# Nanobody recognition of a Streptomyces PqqD family protein

Target, a PqqD family protein from Streptomyces: MDAGPPLTEKSVVRRSTDIRVRKFRGSLLVARADSTLELDEVAEFVFKRLDGATTVRQIGELLSTEYDVSADEATADSVELLSELLACGMVTVAV

Starting nanobody, numbered sequentially along the chain: QVQLVESGGGSVQAGGSLRLSCAASGQTDSLRTLGWFRQAPGKEREGVAALLSNGRIRYYADSVKGRFTVSLDNAKNTVYLQMNSLKPEDTALYYCAAADGPASSLSDPDGYFYWGQGTQVTVSA

Predicted complex (target, then binder):
Amino acid sequence: MDAGPPLTEKSVVRRSTDIRVRKFRGSLLVARADSTLELDEVAEFVFKRLDGATTVRQIGELLSTEYDVSADEATADSVELLSELLACGMVTVAV
Amino acid sequence: QVQLVESGGGSVQAGGSLRLSCAASGQTDSLRTLGWFRQAPGKEREGVAALLSNGRIRYYADSVKGRFTVSLDNAKNTVYLQMNSLKPEDTALYYCAAADGPASSLSDPDGYFYWGQGTQVTVSA
């Protein structure tokens, strides 16, 4: 099985088409098949900006305008976060 | 090398609460996933809860959702499992586990490389 290439700041990420999304006790729940994940506020911010056109770098830049964090740090954090969601099948790399 | 040490297990009556702790030490900066598993006598080890991305992403098994909360204290490299509304079915040996890369299945023990020795939780009717 091929996990695909690692995400980078130049990647464009999209939400998987077979997920369900709802709010629960202030957390965003993202469910696919038999897995449900709870996303905190920062993860939710990133997840909601996965539109198939915005790069991970651009998401990091948006994070840096909302939070007291550098764009470089926010971008690296977004790559790590999205890599976890990719491994769980909650997101895909857009073509 | 990573070492995981669980604590906080014990005996409690149904409806009670316990908080488990898992202290991680060693080369912990490469850890990506921290999780809790449990194994009851005669059953397979099953995933209970997990944390990814410094706690930004949390996983819970359906059987514990709403009753258990997993959390991380980065300053202490310690993962907690708060267990509320405990049931006799929660009786098991509870293990802390960790992986140094993204996990494709958070509930699959084969995806975790570091394991604690376990702490017993016993819930009486």
């Amino acid at each position: 099985m091929d996990a695909g290439p690692p995400l980078t700041e130049k990647s464009v990420v999209r939400r998987s088409t077979d997920i369900r999304v709802r709010k629960f006790r202030g957390s965003l729940l993202v469910a696919r098949a038999d897995s449900t994940l709870e996303l905190d506020e920062v993860a939710e911010f990133v997840f909601k900006r996965l539109d198939g056109a915005t790069t991970v770098r651009q998401i990091g830049e948006l994070l840096s305008t909302e939070y007291d964090v550098s764009a470089d740090e926010a971008t690296a954090d977004s790559v790590e976060l999205l890599s976890e969601l990719l491994a769980c099948g909650m997101v895909t790399v857009a073509v | 090398q990573v070492q995981l040490v669980e604590s906080g297990g014990g005996s409690v009556q149904a409806g009670g609460s316990l908080r488990l702790s898992c202290a991680a030490s060693g080369q912990t900066d490469s850890l990506r996933t921290l999780g809790w598993f449990r194994q009851a006598p005669g059953k397979e080890r099953e995933g209970v809860a997990a944390l990814l991305s410094n706690g930004r992403i949390r996983y819970y098994a359906d059987s514990v959702k709403g009753r258990f909360t997993v959390s991380l204290d980065n300053a202490k490299n310690t993962v907690y499992l708060q267990m509320n509304s405990l049931k006799p079915e929660d009786t098991a040996l509870y293990y802390c586990a960790a992986a140094d890369g993204p996990a494709s299945s958070l509930s699959d023990p084969d995806g975790y490389f570091y394991w604690g020795q376990g702490t017993q939780v016993t819930v009486s009717a």

All structures and outcomes here are computed predictions, untested by experiment.

## S53A/I57R

S53A/I57R appears highly detrimental to predicted binding. In the starting nanobody's CDR2, S53 rests against target L81, and I57 fits among target L37, L81 and L85. The variant has no reliable pose. Placing a charge among three leucines is the likely cost, although the loss of the serine hydroxyl may contribute.

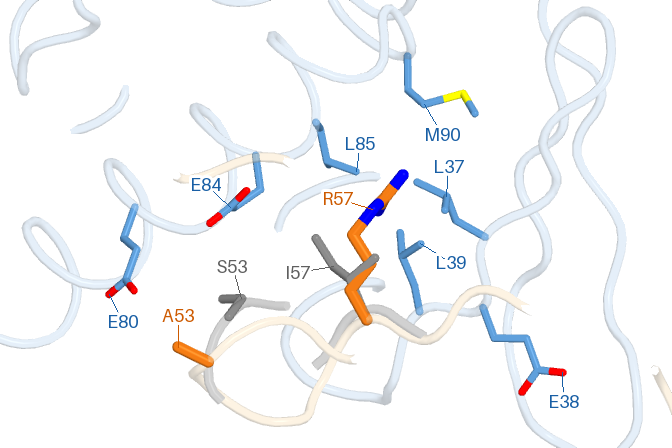
S53A/I57R is laid onto the earlier pose near target L37, E84 and L85, with old side chains gray, new ones orange and target residues blue. The close-ups each come from a single predicted structure, whose polar contacts are dashed; the text goes by what most predictions agree on, which may be fewer bonds.

## R58E/L106F

Modelling R58E/L106F suggests much poorer binding. Binder R58 pairs its backbone with that of target strand residue E38, forms a salt bridge with the same residue and hydrogen-bonds to S27. L106, in CDR3, touches target C88. The variant cannot be placed confidently. Glutamate would repel E38 and phenylalanine might crowd C88, but the two effects are not separated.

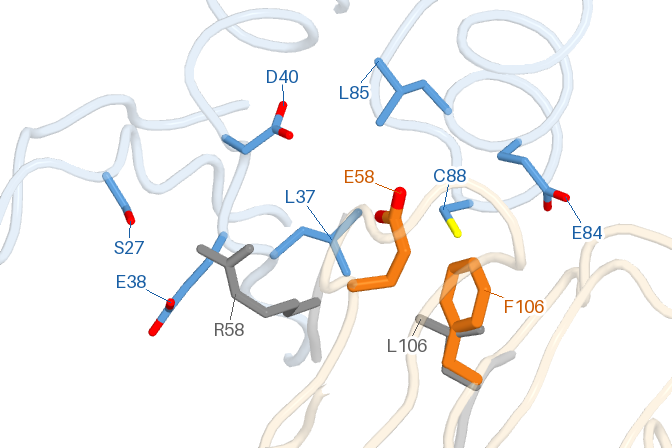
R58E/L106F is laid onto the earlier pose beside target S27, E38 and C88.

## T33V/N54R

For T33V/N54R, the prediction is that binding improves. Binder position 33, in CDR1, only grazes target E84 as either threonine or valine. N54, in CDR2, has no lasting contact, whereas R54 forms salt bridges with D77 and E80 on a target helix. Reaching these carboxylates plausibly explains the gain, though valine may share in it. Both substitutions enter the working design.

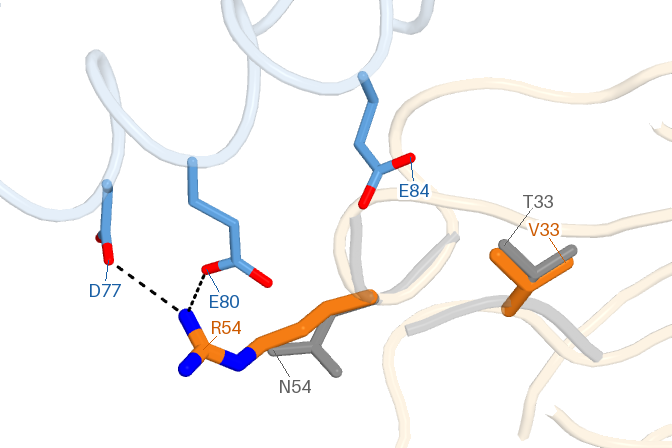
T33V/N54R is shown with target D77, E80 and E84.

## R56D/R58D

R56D/R58D appears to weaken predicted binding severely. In CDR2, R56 makes a backbone hydrogen bond with target D40 and lies against D40, V42 and L81, while R58 holds target E38 through both backbone and side chain. No dependable pose emerges with the aspartates. They are probably too short to replace the packing, and each would face a like charge.

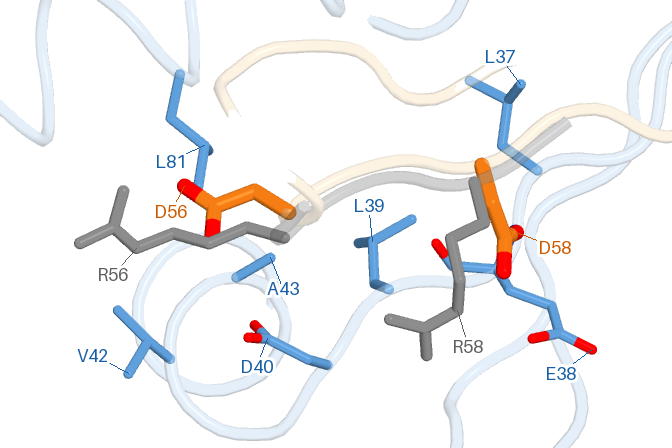
R56D/R58D is laid onto the earlier pose near target E38, D40, V42 and L81.

## R32Y/R54F

The calculation for R32Y/R54F suggests much poorer binding. Binder R32, in CDR1, forms salt bridges with target E80 and E84, and R54 with D77 and E80. Both aromatic replacements simply lean on E80. New contacts from binder I57 to target L39 and from binder P102 to target S83 do not compensate, implying that this acidic helix face favors charge over bulk.

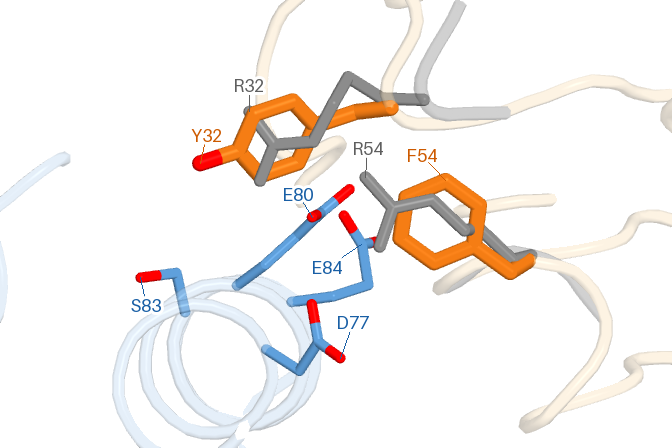
R32Y/R54F is shown with target D77, E80, S83 and E84.

## R54Q/R58G

With R54Q/R58G, predicted binding worsens. Binder Q54 only brushes target E80, giving up both salt bridges. G58 keeps the backbone bond to target E38 but has no side chain for packing or ion pairing. Binder Y60 gains a backbone bond to target T36, and binder D62 meets target D34, yet these additions seem insufficient to replace two arginines.

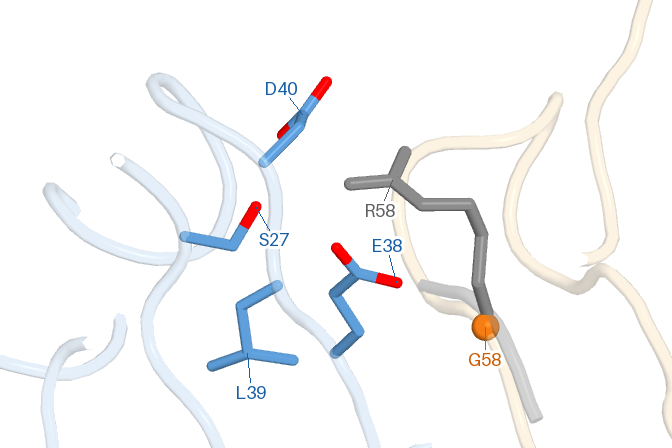
The R58G substitution is shown with target S27, E38, L39 and D40.

## R32K/A103L

R32K/A103L appears beneficial to predicted binding. Binder K32 retains the salt bridge to target E80 but drops the one to E84. In CDR3, A103 skims target E84, A87 and C88, and L103 skims just the last two. These contacts do not explain the improvement, and neither substitution can be credited alone. Both join the working design.

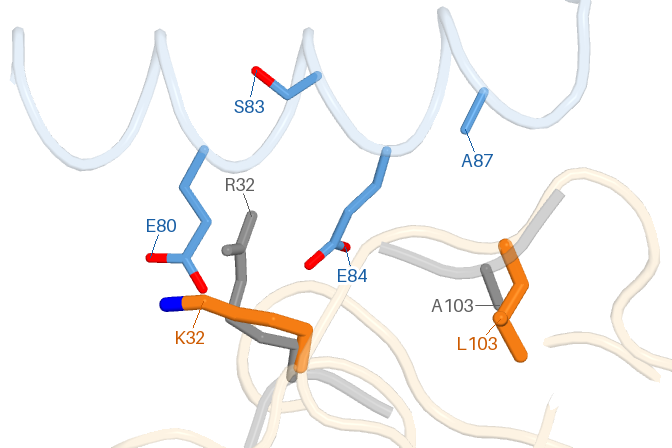
R32K/A103L is shown with target E80, S83, E84 and A87.

## R58Y/Y59V

Modelling R58Y/Y59V suggests a steep decline in binding. These CDR2 neighbors run along the target strand, R58 against E38 and Y59 against L37. The variant has no trustworthy pose. Tyrosine removes the positive charge next to E38, while valine offers less surface to L37, and either could undermine the pairing.

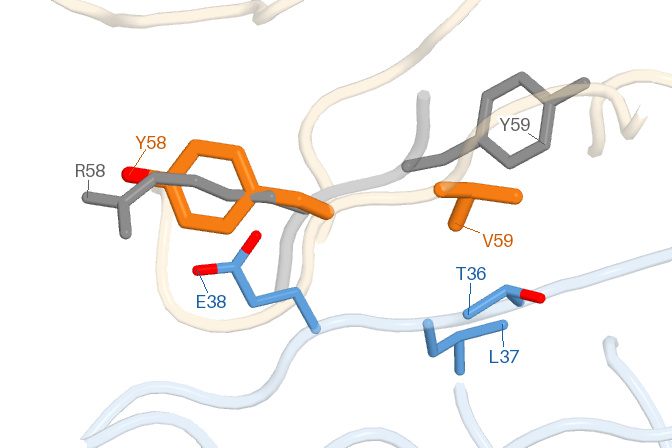
R58Y/Y59V is shown beside target T36, L37 and E38.

## R58K/G111L

Under R58K/G111L, predicted binding holds about level. Binder K58 preserves the backbone bond to target E38, though it loses arginine's side-chain packing. Position 111, in CDR3, makes no sustained contact as glycine or leucine. Keeping a long, positive side chain near E38 may account for the tolerance. The working design retains R58 and G111.

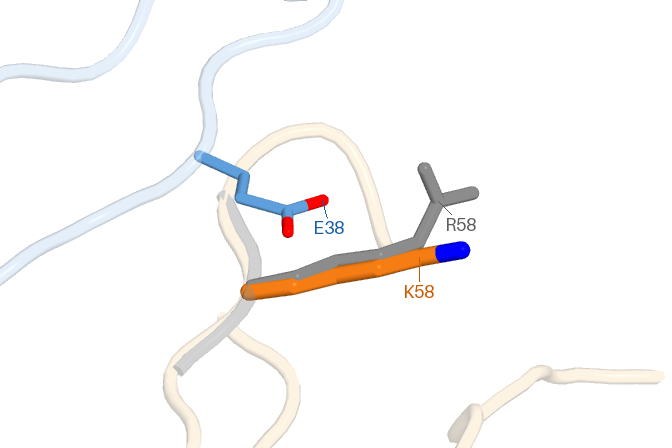
The R58K substitution is shown with target E38.

## L52R/R58Q

L52R/R58Q appears strongly detrimental to predicted binding. Binder L52, in CDR2, packs against target E84, and R58 against E38. The variant cannot be positioned with confidence. Although arginine might seem a natural partner for E84, it may fit poorly in the leucine's space. Glutamine also neutralizes position 58, so the cause remains unresolved.

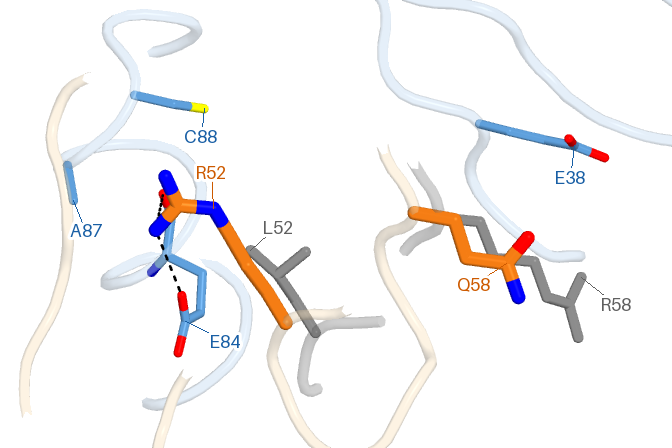
L52R/R58Q is shown with target E38, E84, A87 and C88.

## L52V/Y59R

The calculation for L52V/Y59R suggests far weaker binding. Binder V52 still touches target E84, and R59 still touches L37 while adding a hydrogen bond to S35. CDR3 contacts change, however: P102 leaves target E84 and L106 leaves C88, as L103 picks up a backbone hydrogen bond to E84 and packing on C88. The original residues may help seat that loop.

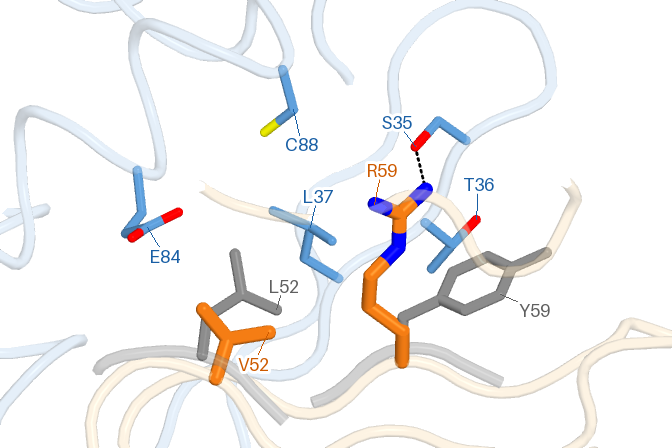
L52V/Y59R is shown with target S35, L37, E84 and C88.

## L52I/Y59I

For L52I/Y59I, predicted binding worsens sharply. The binder's new isoleucines keep the respective contacts with target E84 and L37, but P102 again loses target E84 and L106 loses C88. Hydrophobicity alone is evidently insufficient. The shape of leucine, the ring of tyrosine or both probably support the wider fit.

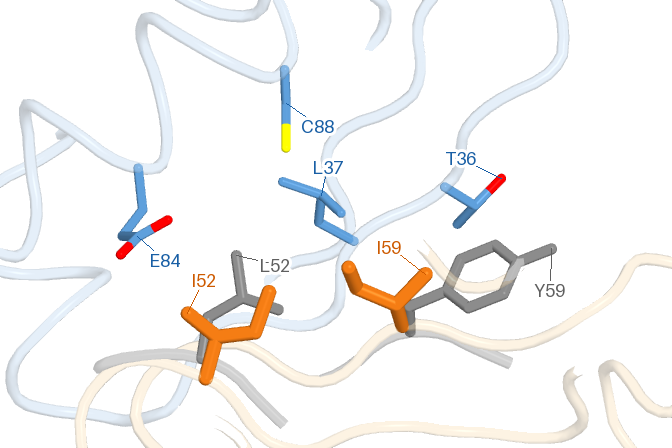
L52I/Y59I is shown with target T36, L37, E84 and C88.

## R56S

R56S appears detrimental to predicted binding. In the working design, R56 combines a backbone bond and a salt bridge to target D40 with packing on D40, V42 and L81. Serine keeps the backbone bond and adds another hydrogen bond to D40, but loses the salt bridge and packing. This single substitution suggests that arginine's charge, reach or both matter here.

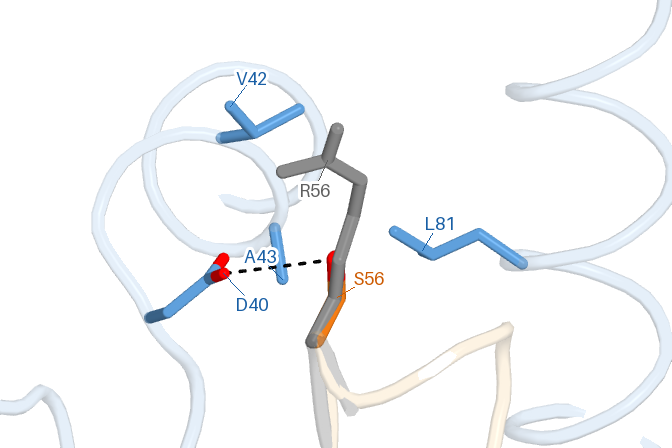
R56S is shown with target D40, V42, A43 and L81.

## L52P/S53E

Modelling L52P/S53E suggests much weaker binding. Binder P52 stays against target E84, but E53 loses serine's packing on L81 and its backbone hydrogen bond to E84. Binder K32 and P102 also let go of target E80 and E84, respectively. New contacts from binder R54, Y60 and D62 to target E80, T36 and D34 do not offset this. Proline may distort CDR2, and glutamate may be repelled by the acidic helix.

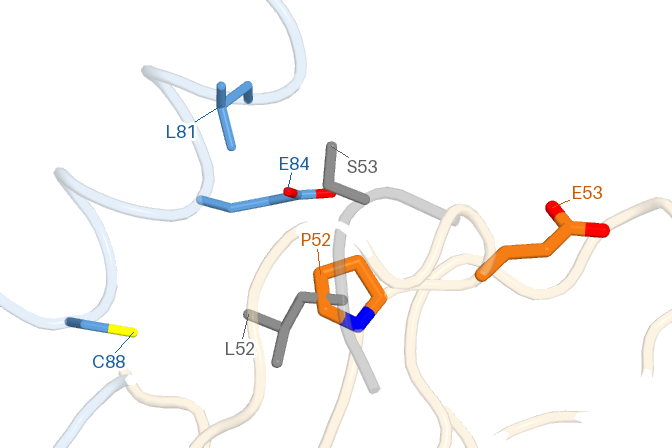
L52P/S53E is shown with target L81, E84 and C88.

## R58K

With R58K alone, predicted binding is essentially unchanged. Lysine again keeps the backbone bond to target E38 without arginine's packing. Every acidic or neutral replacement at binder position 58 has fared worse, although always alongside another substitution. The pattern is consistent with a preference for positive charge. R58 stays in the working design.

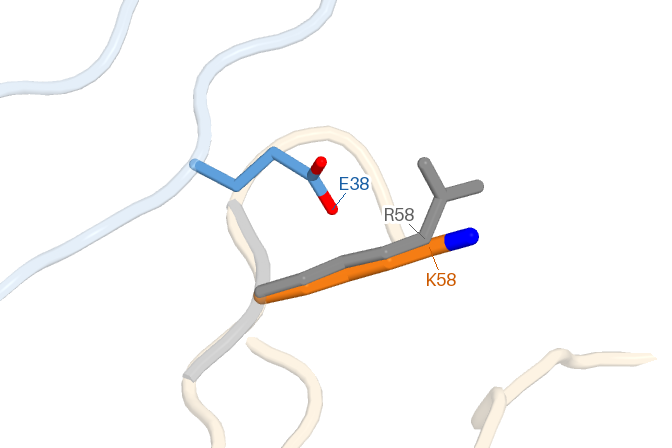
R58K is shown with target E38.

## R56I

R56I appears very detrimental to predicted binding. Binder I56 maintains the backbone bond and packing with target D40 and touches A43, but loses V42, L81 and the salt bridge. A branched hydrophobic residue does even less well than serine, suggesting that this site suits a long, flexible chain with a positive tip.

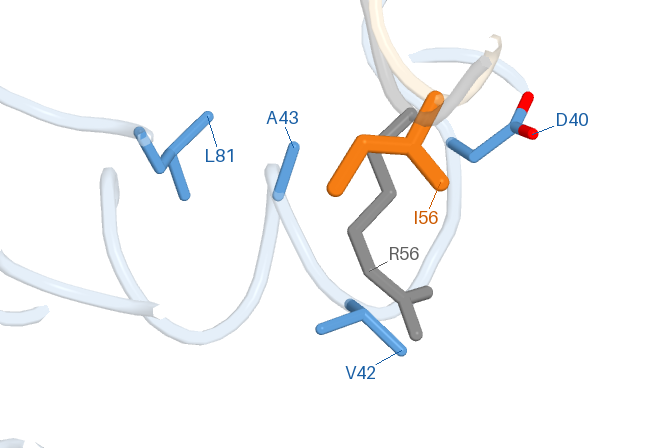
R56I is shown with target D40, V42, A43 and L81.

## G101R

The calculation for G101R suggests better binding. Neither glycine nor arginine at this CDR3 position makes a stable target contact, although binder R54 regains a salt bridge with target E80. The effect may be indirect, through loop conformation or added positive charge near an acidic surface, but the contacts do not settle this. G101R is kept.

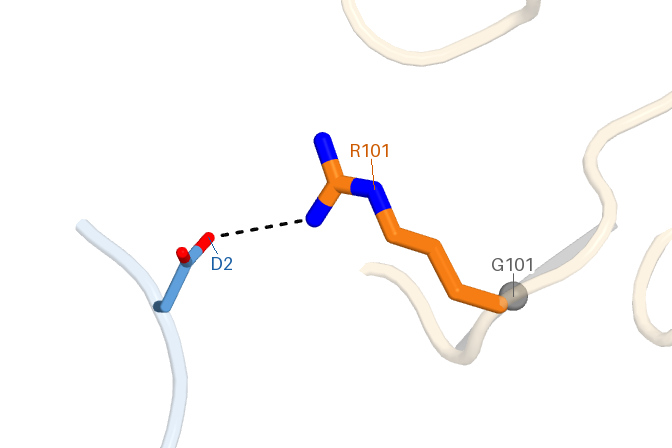
G101R is shown with target D2.

## The resulting design

The best design carries R32K/T33V/N54R/G101R/A103L. Its modelled interface is confident, and its predicted binding is far better than that of the starting nanobody.

Final sequence: QVQLVESGGGSVQAGGSLRLSCAASGQTDSLKVLGWFRQAPGKEREGVAALLSRGRIRYYADSVKGRFTVSLDNAKNTVYLQMNSLKPEDTALYYCAAADRPLSSLSDPDGYFYWGQGTQVTVSA

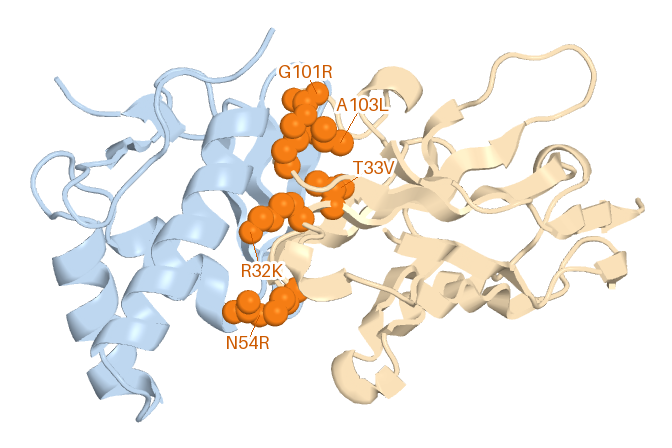
The whole final complex shows the target in pale blue and the binder in pale orange, with side chains that differ from the start as orange spheres.

## What the target favors

The predictions favor an interface carried by CDR2, with positive charges surrounding a hydrophobic center. Binder R56 and R58 make backbone bonds to target D40 and E38. Position 56 prefers arginine, which also packs on V42 and L81 and, in the final model, pairs with D77. Position 58 accepts arginine or lysine. Binder R54 supplies the reach and charge for target D77 and E80.

At the center, the models favor hydrophobic I57 against target L37, L81 and L85, with small S53 beside L81. Binder L52 on target E84 and Y59 on L37 are best retained, although both were changed only in pairs. Framework Y60 adds packing on target E38, while CDR3 places P102 against target S83 and E84, and L106 against C88. Binder K32, V33, R101 and L103 belong to improved variants but have no firm contacts in the final model.

The predictions argue against acidic residues facing the target's carboxylates, neutral replacements for the CDR2 arginines, charge among the target's leucines, and reshaping the binder's 52 and 59 pair, even with similarly hydrophobic side chains.